# Side-chain changes in a minibinder for a cyclin N-terminal domain-containing protein

Target, from Nostocales (possibly one domain of the protein): MDNALEKLIKQLHSIRLPNNVANEIIKLGKDVYDYLLVKIDDPSLSEYQIINLLRILYQMRYHNIQDFIKKVFLFTQDERINVRSTASLLAICLFKTSLYLKKEFNELNNMPLYQERLIQLLDNSLAMGLHQTIRQQVETFIEDKI

Starting binder: DEEDEISEEENKKIIKMYKKKKKRLKKKLKALLKYYKENKGKMTDEQKKKVIKLMMKLAHKIGDAYFEILYRKFRQ

The site is largely helical. Target L89, L90 and C93 form a nonpolar patch flanked by R55, Y58 and R61. To one side lie Y100, L101, E104 and F105; to the other, H131, I134 and the loop bearing I15 and R16. The binder's second helix spans the site, assisted by its first.

Every structure and binding outcome here comes from computation, not measurement. Each candidate is built on the template, the best design so far, and compared with it.

## G63D and R75Q

Binder G63 hydrogen-bonds through its backbone to target Y58, while R75 grazes target I15 and R16. In the predictions, G63D with R75Q appears to compromise binding, and both are dropped. No reliable pose emerges. Burying a carboxylate at 63 may be costly, though R75Q could also contribute.

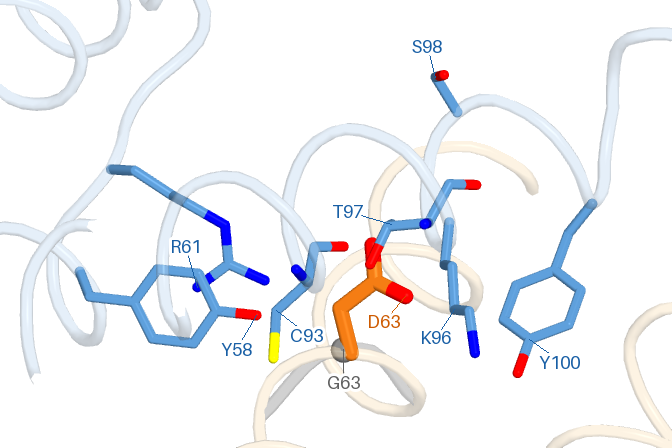
G63D overlaid on the template's pose near target Y58, C93 and K96, with the old residue gray, the new orange and target residues blue. In every panel, a dashed line is a polar contact in that particular model; the text follows the consensus of the predictions, so the two can differ.

## M55Y and R72N

Binder M55 rests against target F105, and R72 has no lasting partner. With M55Y and R72N, predicted binding goes up, and this candidate becomes the template. The tyrosine reaches target Y100, L101, E104 and F105, and the asparagine hydrogen-bonds to target R16. A broad ring probably fills this patch better, and removing arginine may ease the approach to R16.

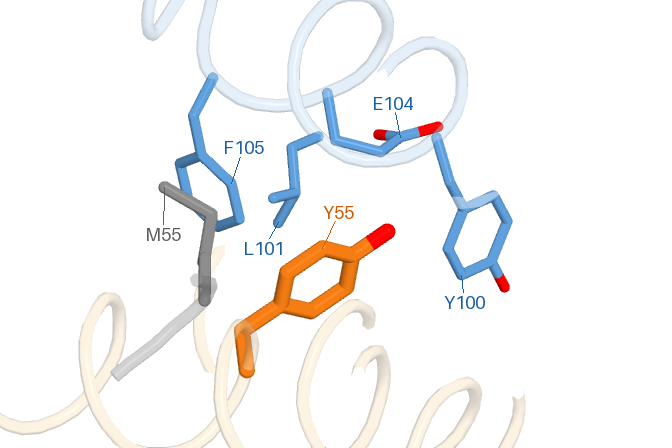
M55Y with target Y100, L101, E104 and F105.

## Y55F and F67V

Binder Y55 lies against target Y100, L101, E104 and F105; F67 covers target R55, Y58, T86, L89 and L90. The Y55F/F67V form is predicted to grip the target about as tightly, so the template stands. Phenylalanine trades target E104 for T97, while valine keeps only target R55 and L89. Both positions remain hydrophobic, which may explain the tolerance, although opposing effects could cancel.

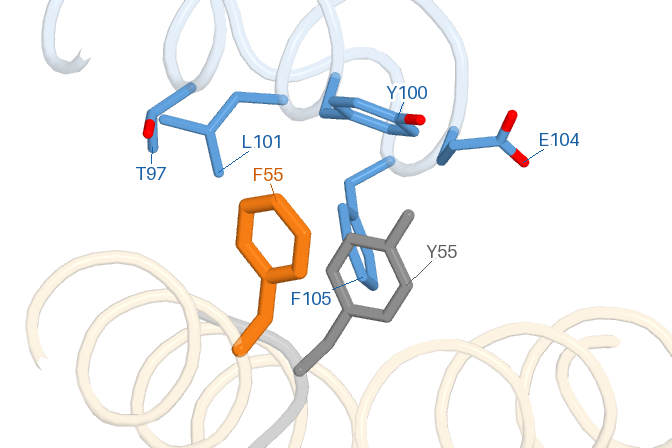
Y55F with target T97, Y100, L101, E104 and F105.

## L29Y and N72D

Binder L29 touches target Y100, and N72 hydrogen-bonds to target R16. Relative to the template, L29Y with N72D makes the modelled interaction weaker, and neither is kept. The binder has no dependable placement. Tyrosine may crowd Y100, but without contacts to inspect the cause is uncertain.

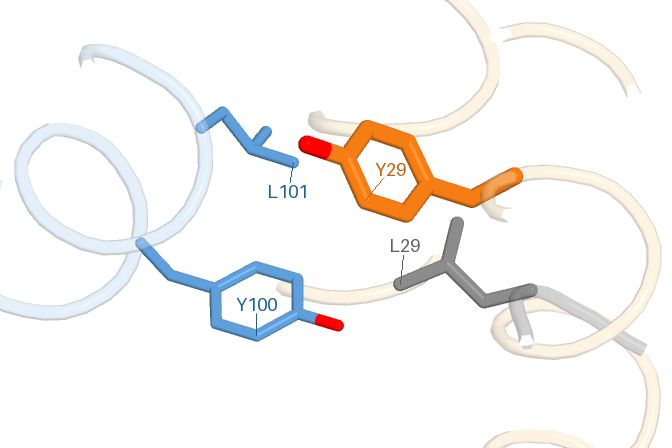
L29Y near target Y100 and L101.

## E2Q and D64N

Binder E2 makes no steady contact, whereas D64 forms a salt bridge with target R61. Following E2Q and D64N, the computed complex is about equally stable, and the template is unchanged. Q2 stays free and N64 hydrogen-bonds to R61, suggesting that a neutral polar partner can replace the charge.

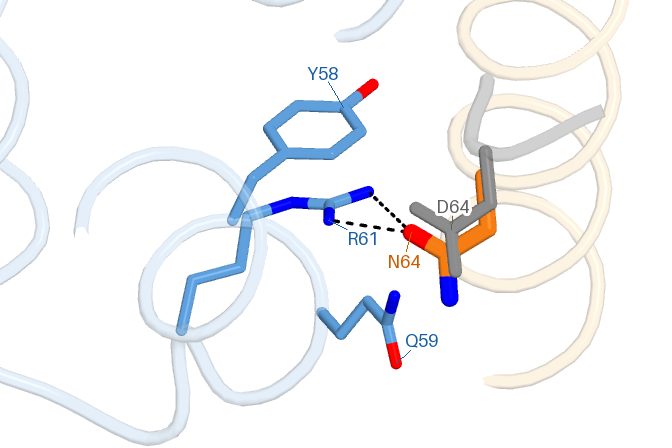
D64N with target Y58, Q59 and R61.

## D4F and N72E

Binder D4 contacts target I15, and N72 bonds to target R16. By prediction, D4F with N72E appears to impair binding, so the pair is discarded. Neither new residue holds a partner, and distant contacts with target E104 also vanish, perhaps because the binder shifts. An acid near an arginine does not guarantee a salt bridge.

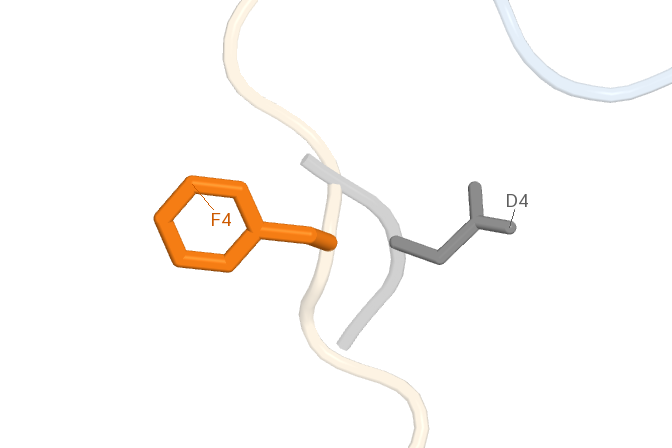
D4F, with the old binder overlaid on the new pose and no target residue close enough to draw.

## A59V and H60Q

Binder A59 only brushes target T97 and L101; H60 lies against target R61 and shares a backbone hydrogen bond with it. With A59V and H60Q, expected binding rises, and both enter the template. Valine settles against target T97, Y100 and L101, plausibly filling space that alanine leaves empty. Glutamine retains the R61 contacts, touches target Y62 and bonds to the backbone of target Q59. Either change could drive the gain.

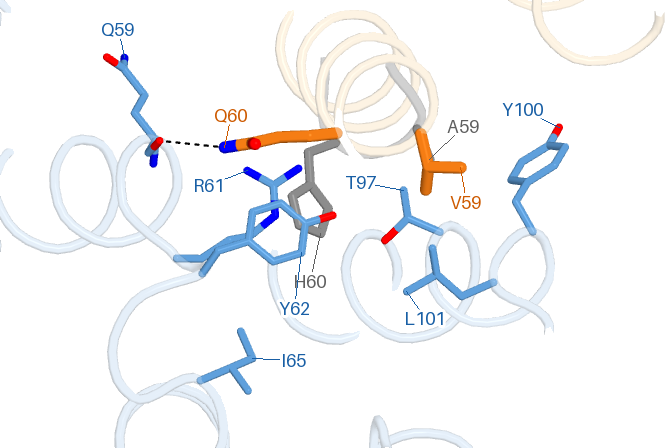
H60Q and A59V with target Q59, R61, Y62, T97, Y100 and L101.

## F67A and Y71M

Binder F67 covers target R55, Y58, L89, L90 and C93, and Y71 meets target I51, R55 and T86. The F67A/Y71M form is predicted to hold the target far less tightly and is set aside. No convincing pose remains. Removing both rings probably strips too much surface from the interface core.

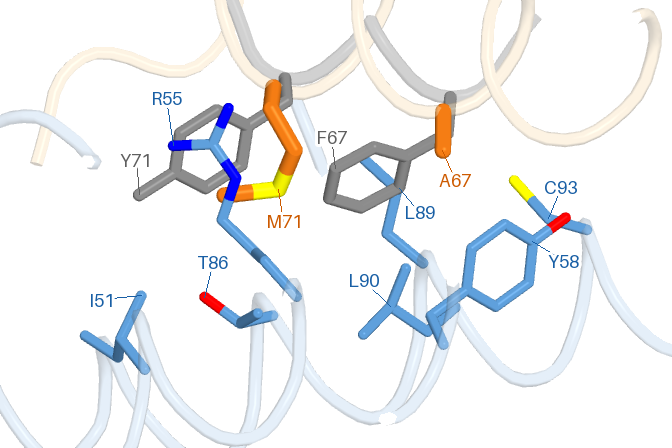
F67A and Y71M near target I51, R55, Y58, T86, L89 and L90.

## V51G and V59F

Binder V51 skims target F105, while V59 sits against target T97, Y100 and L101. Compared with the template, V51G and V59F weaken the predicted interaction and are not retained. Glycine makes no stable contact, F59 misses L101, and neighboring binder residues lose contacts with target Y100, L101 and F105. The ring may be too bulky, and glycine may loosen the helix.

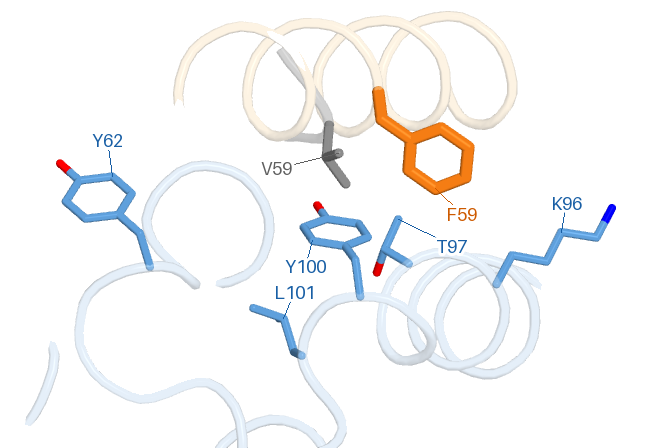
V59F with target T97, Y100 and L101.

## Q60E and Y71F

Binder Q60 engages target Q59, R61 and Y62; Y71 touches target I51, R55 and T86. After Q60E and Y71F, the modelled complex is less stable, so the template stays. F71 keeps the same neighbors, but E60 retains only R61. Unlike glutamine, glutamate cannot donate a side-chain hydrogen bond to a backbone carbonyl, a possible cause, though the missing hydroxyl at 71 may matter too.

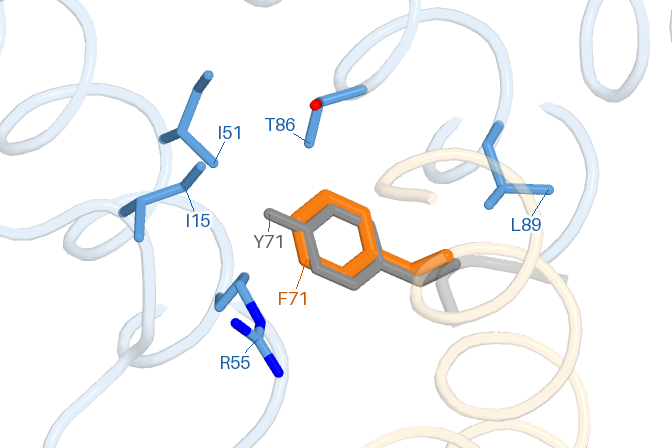
Y71F with target I15, I51, R55 and T86.

## K12E and F74M

Binder K12 has no regular target partner, and F74 lies against target S85, H131, T133 and I134. In the calculations, K12E with F74M appears to boost binding, and both are carried forward. E12 remains unengaged, methionine keeps H131 and I134, and binder R75 gains contact with target I15. A flexible side chain may fit this edge better, but the contacts offer no clear explanation.

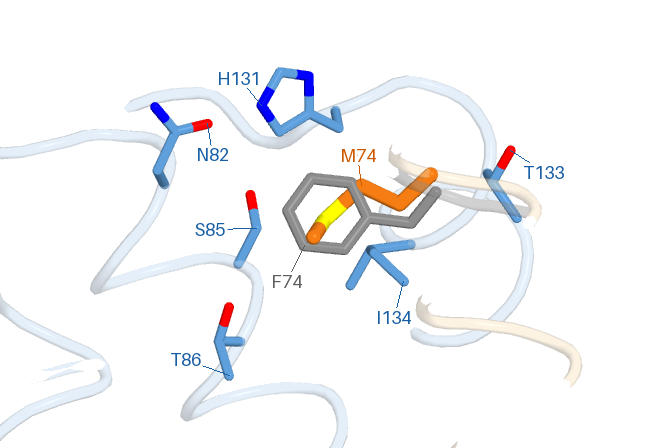
F74M with target S85, H131, T133 and I134.

## D64W and Y66Q

Binder D64 pairs with target R61; Y66 rests on target C93 and K96 and hydrogen-bonds to K96 and Q137. With D64W and Y66Q, predicted binding falls sharply, and both are rejected. Tryptophan finds target L17, R55, Y58 and Q59, but the salt bridge disappears and Q66 has no steady partner. The new surface apparently cannot repay the loss of polar pairing and the tyrosine ring.

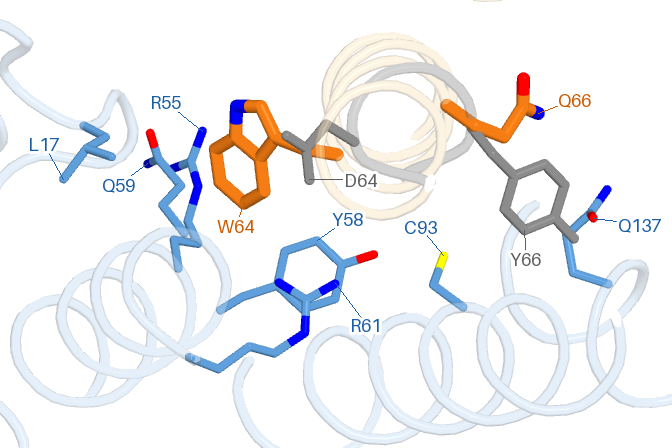
D64W and Y66Q with target R55, Y58, R61, C93 and Q137.

## G63M

Binder G63 offers only its backbone hydrogen bond to target Y58. The G63M form is predicted to grip more tightly and becomes the template. Methionine lies along target K96; binder Y66 gains target L89, and Y71 bonds to the backbone of target I15, although some contacts with target Y58 and R61 lapse. This lone change earns the credit. Position 63 seems to have room for a nonpolar side chain, and methionine also favors helices more than glycine does.

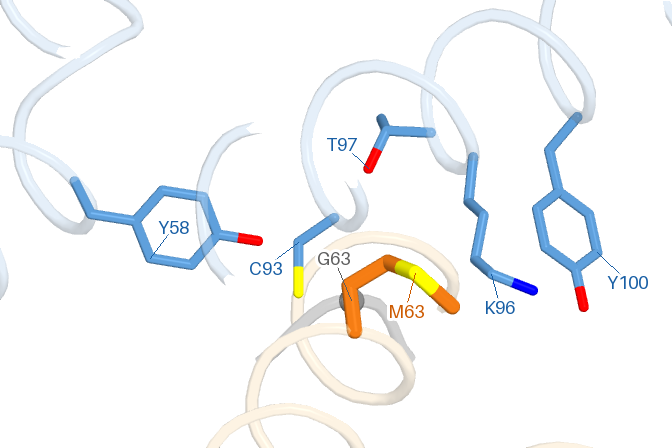
G63M with target Y58, C93, K96 and T97.

## Y71I and M74S

Binder Y71 bonds to the backbone of target I15 and touches target I51, R55 and T86; M74 meets target H131 and I134. Relative to the template, Y71I with M74S makes the computed interaction weaker, and neither is adopted. Isoleucine reaches only target L89, and serine only I134. Shorter side chains probably leave this end underfilled.

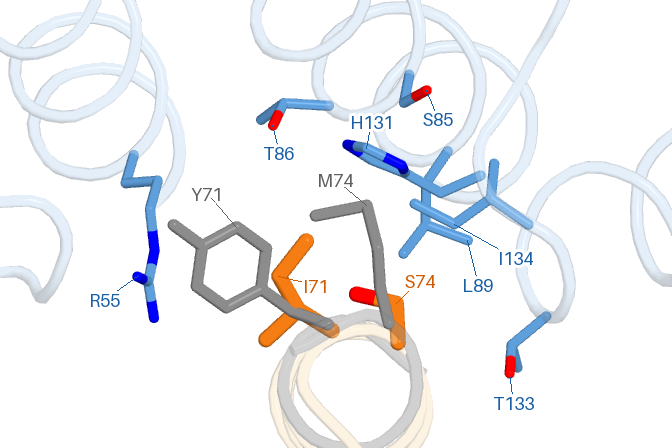
Y71I and M74S with target R55, T86, L89, H131 and I134.

## D1E and F67D

Binder D1 has no persistent contact, while F67 lies against target R55, T86, L89 and L90. Following D1E and F67D, the predicted complex is far less stable, and the template is retained. The pose cannot be trusted. F67D is the likelier cause, since it puts a charge against leucines where valine was tolerated.

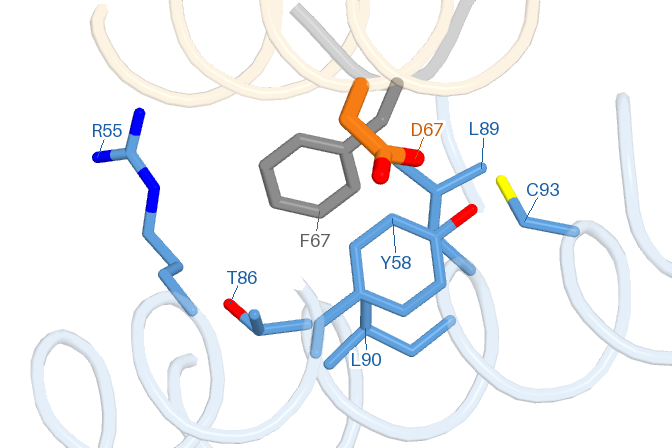
F67D overlaid on the template's pose near target R55, T86, L89 and L90.

## I52K and R75V

Binder I52 touches target F105; R75 contacts target I15 and R16, bringing like charges close. As modelled, I52K with R75V appears to strengthen binding, and both are kept. Lysine preserves the F105 contact and adds a salt bridge to target E107, while valine stays against I15. The new charge pair and relief of repulsion may both help.

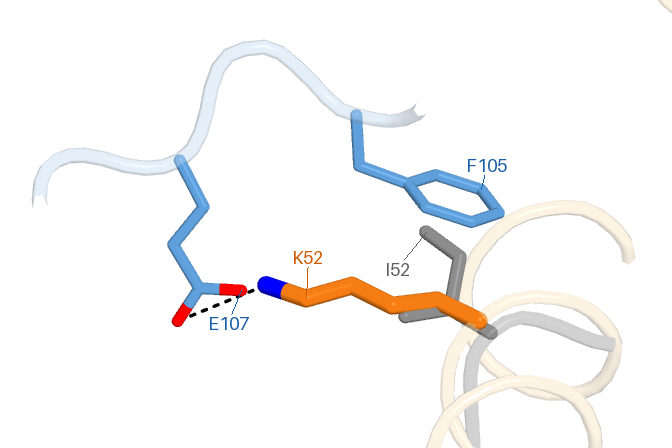
I52K with target F105 and E107.

## The resulting design

This last candidate is the best overall: DEEDEISEEENEKIIKMYKKKKKRLKKKLKALLKYYKENKGKMTDEQKKKVKKLYMKLVQKIMDAYFEILYNKMVQ

It carries K12E, I52K, M55Y, A59V, H60Q, G63M, R72N, F74M and R75V. Its interface is confidently modelled, and its predicted binding is far better than the starting binder's.

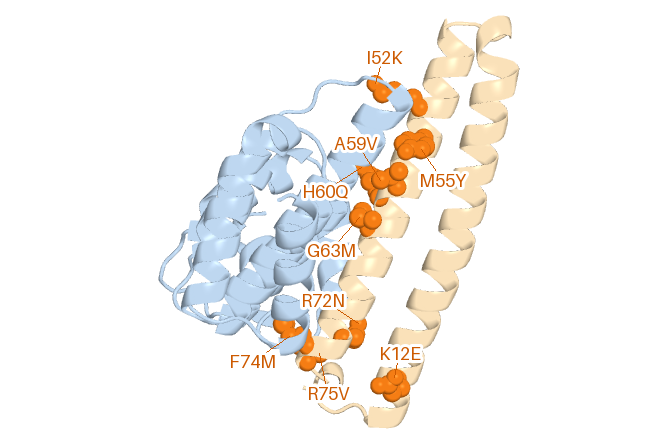
The final complex, with the target pale blue, the binder pale orange and the changed side chains as orange spheres.

## What the target wants

The predictions favor a hydrophobic face along the binder's second helix, though most evidence comes from paired changes. It comprises an aromatic ring at 55 and valine at 59 by target Y100 and L101, methionine at 63 by target K96, and Y66 and F67 over target L89 and C93. Tyrosine at 71 and methionine at 74 extend it toward target I51 and I134.

At the rim, they favor binder K52 opposite target E107, glutamine at 60 and aspartate or asparagine at 64 beside target R61, and neutral residues at 72 and 75 near target I15 and R16.

They disfavor candidates with acids at binder positions 60, 63, 67 or 72, large rings at 29, 59 or 64, or a lost ring at 66 or 71.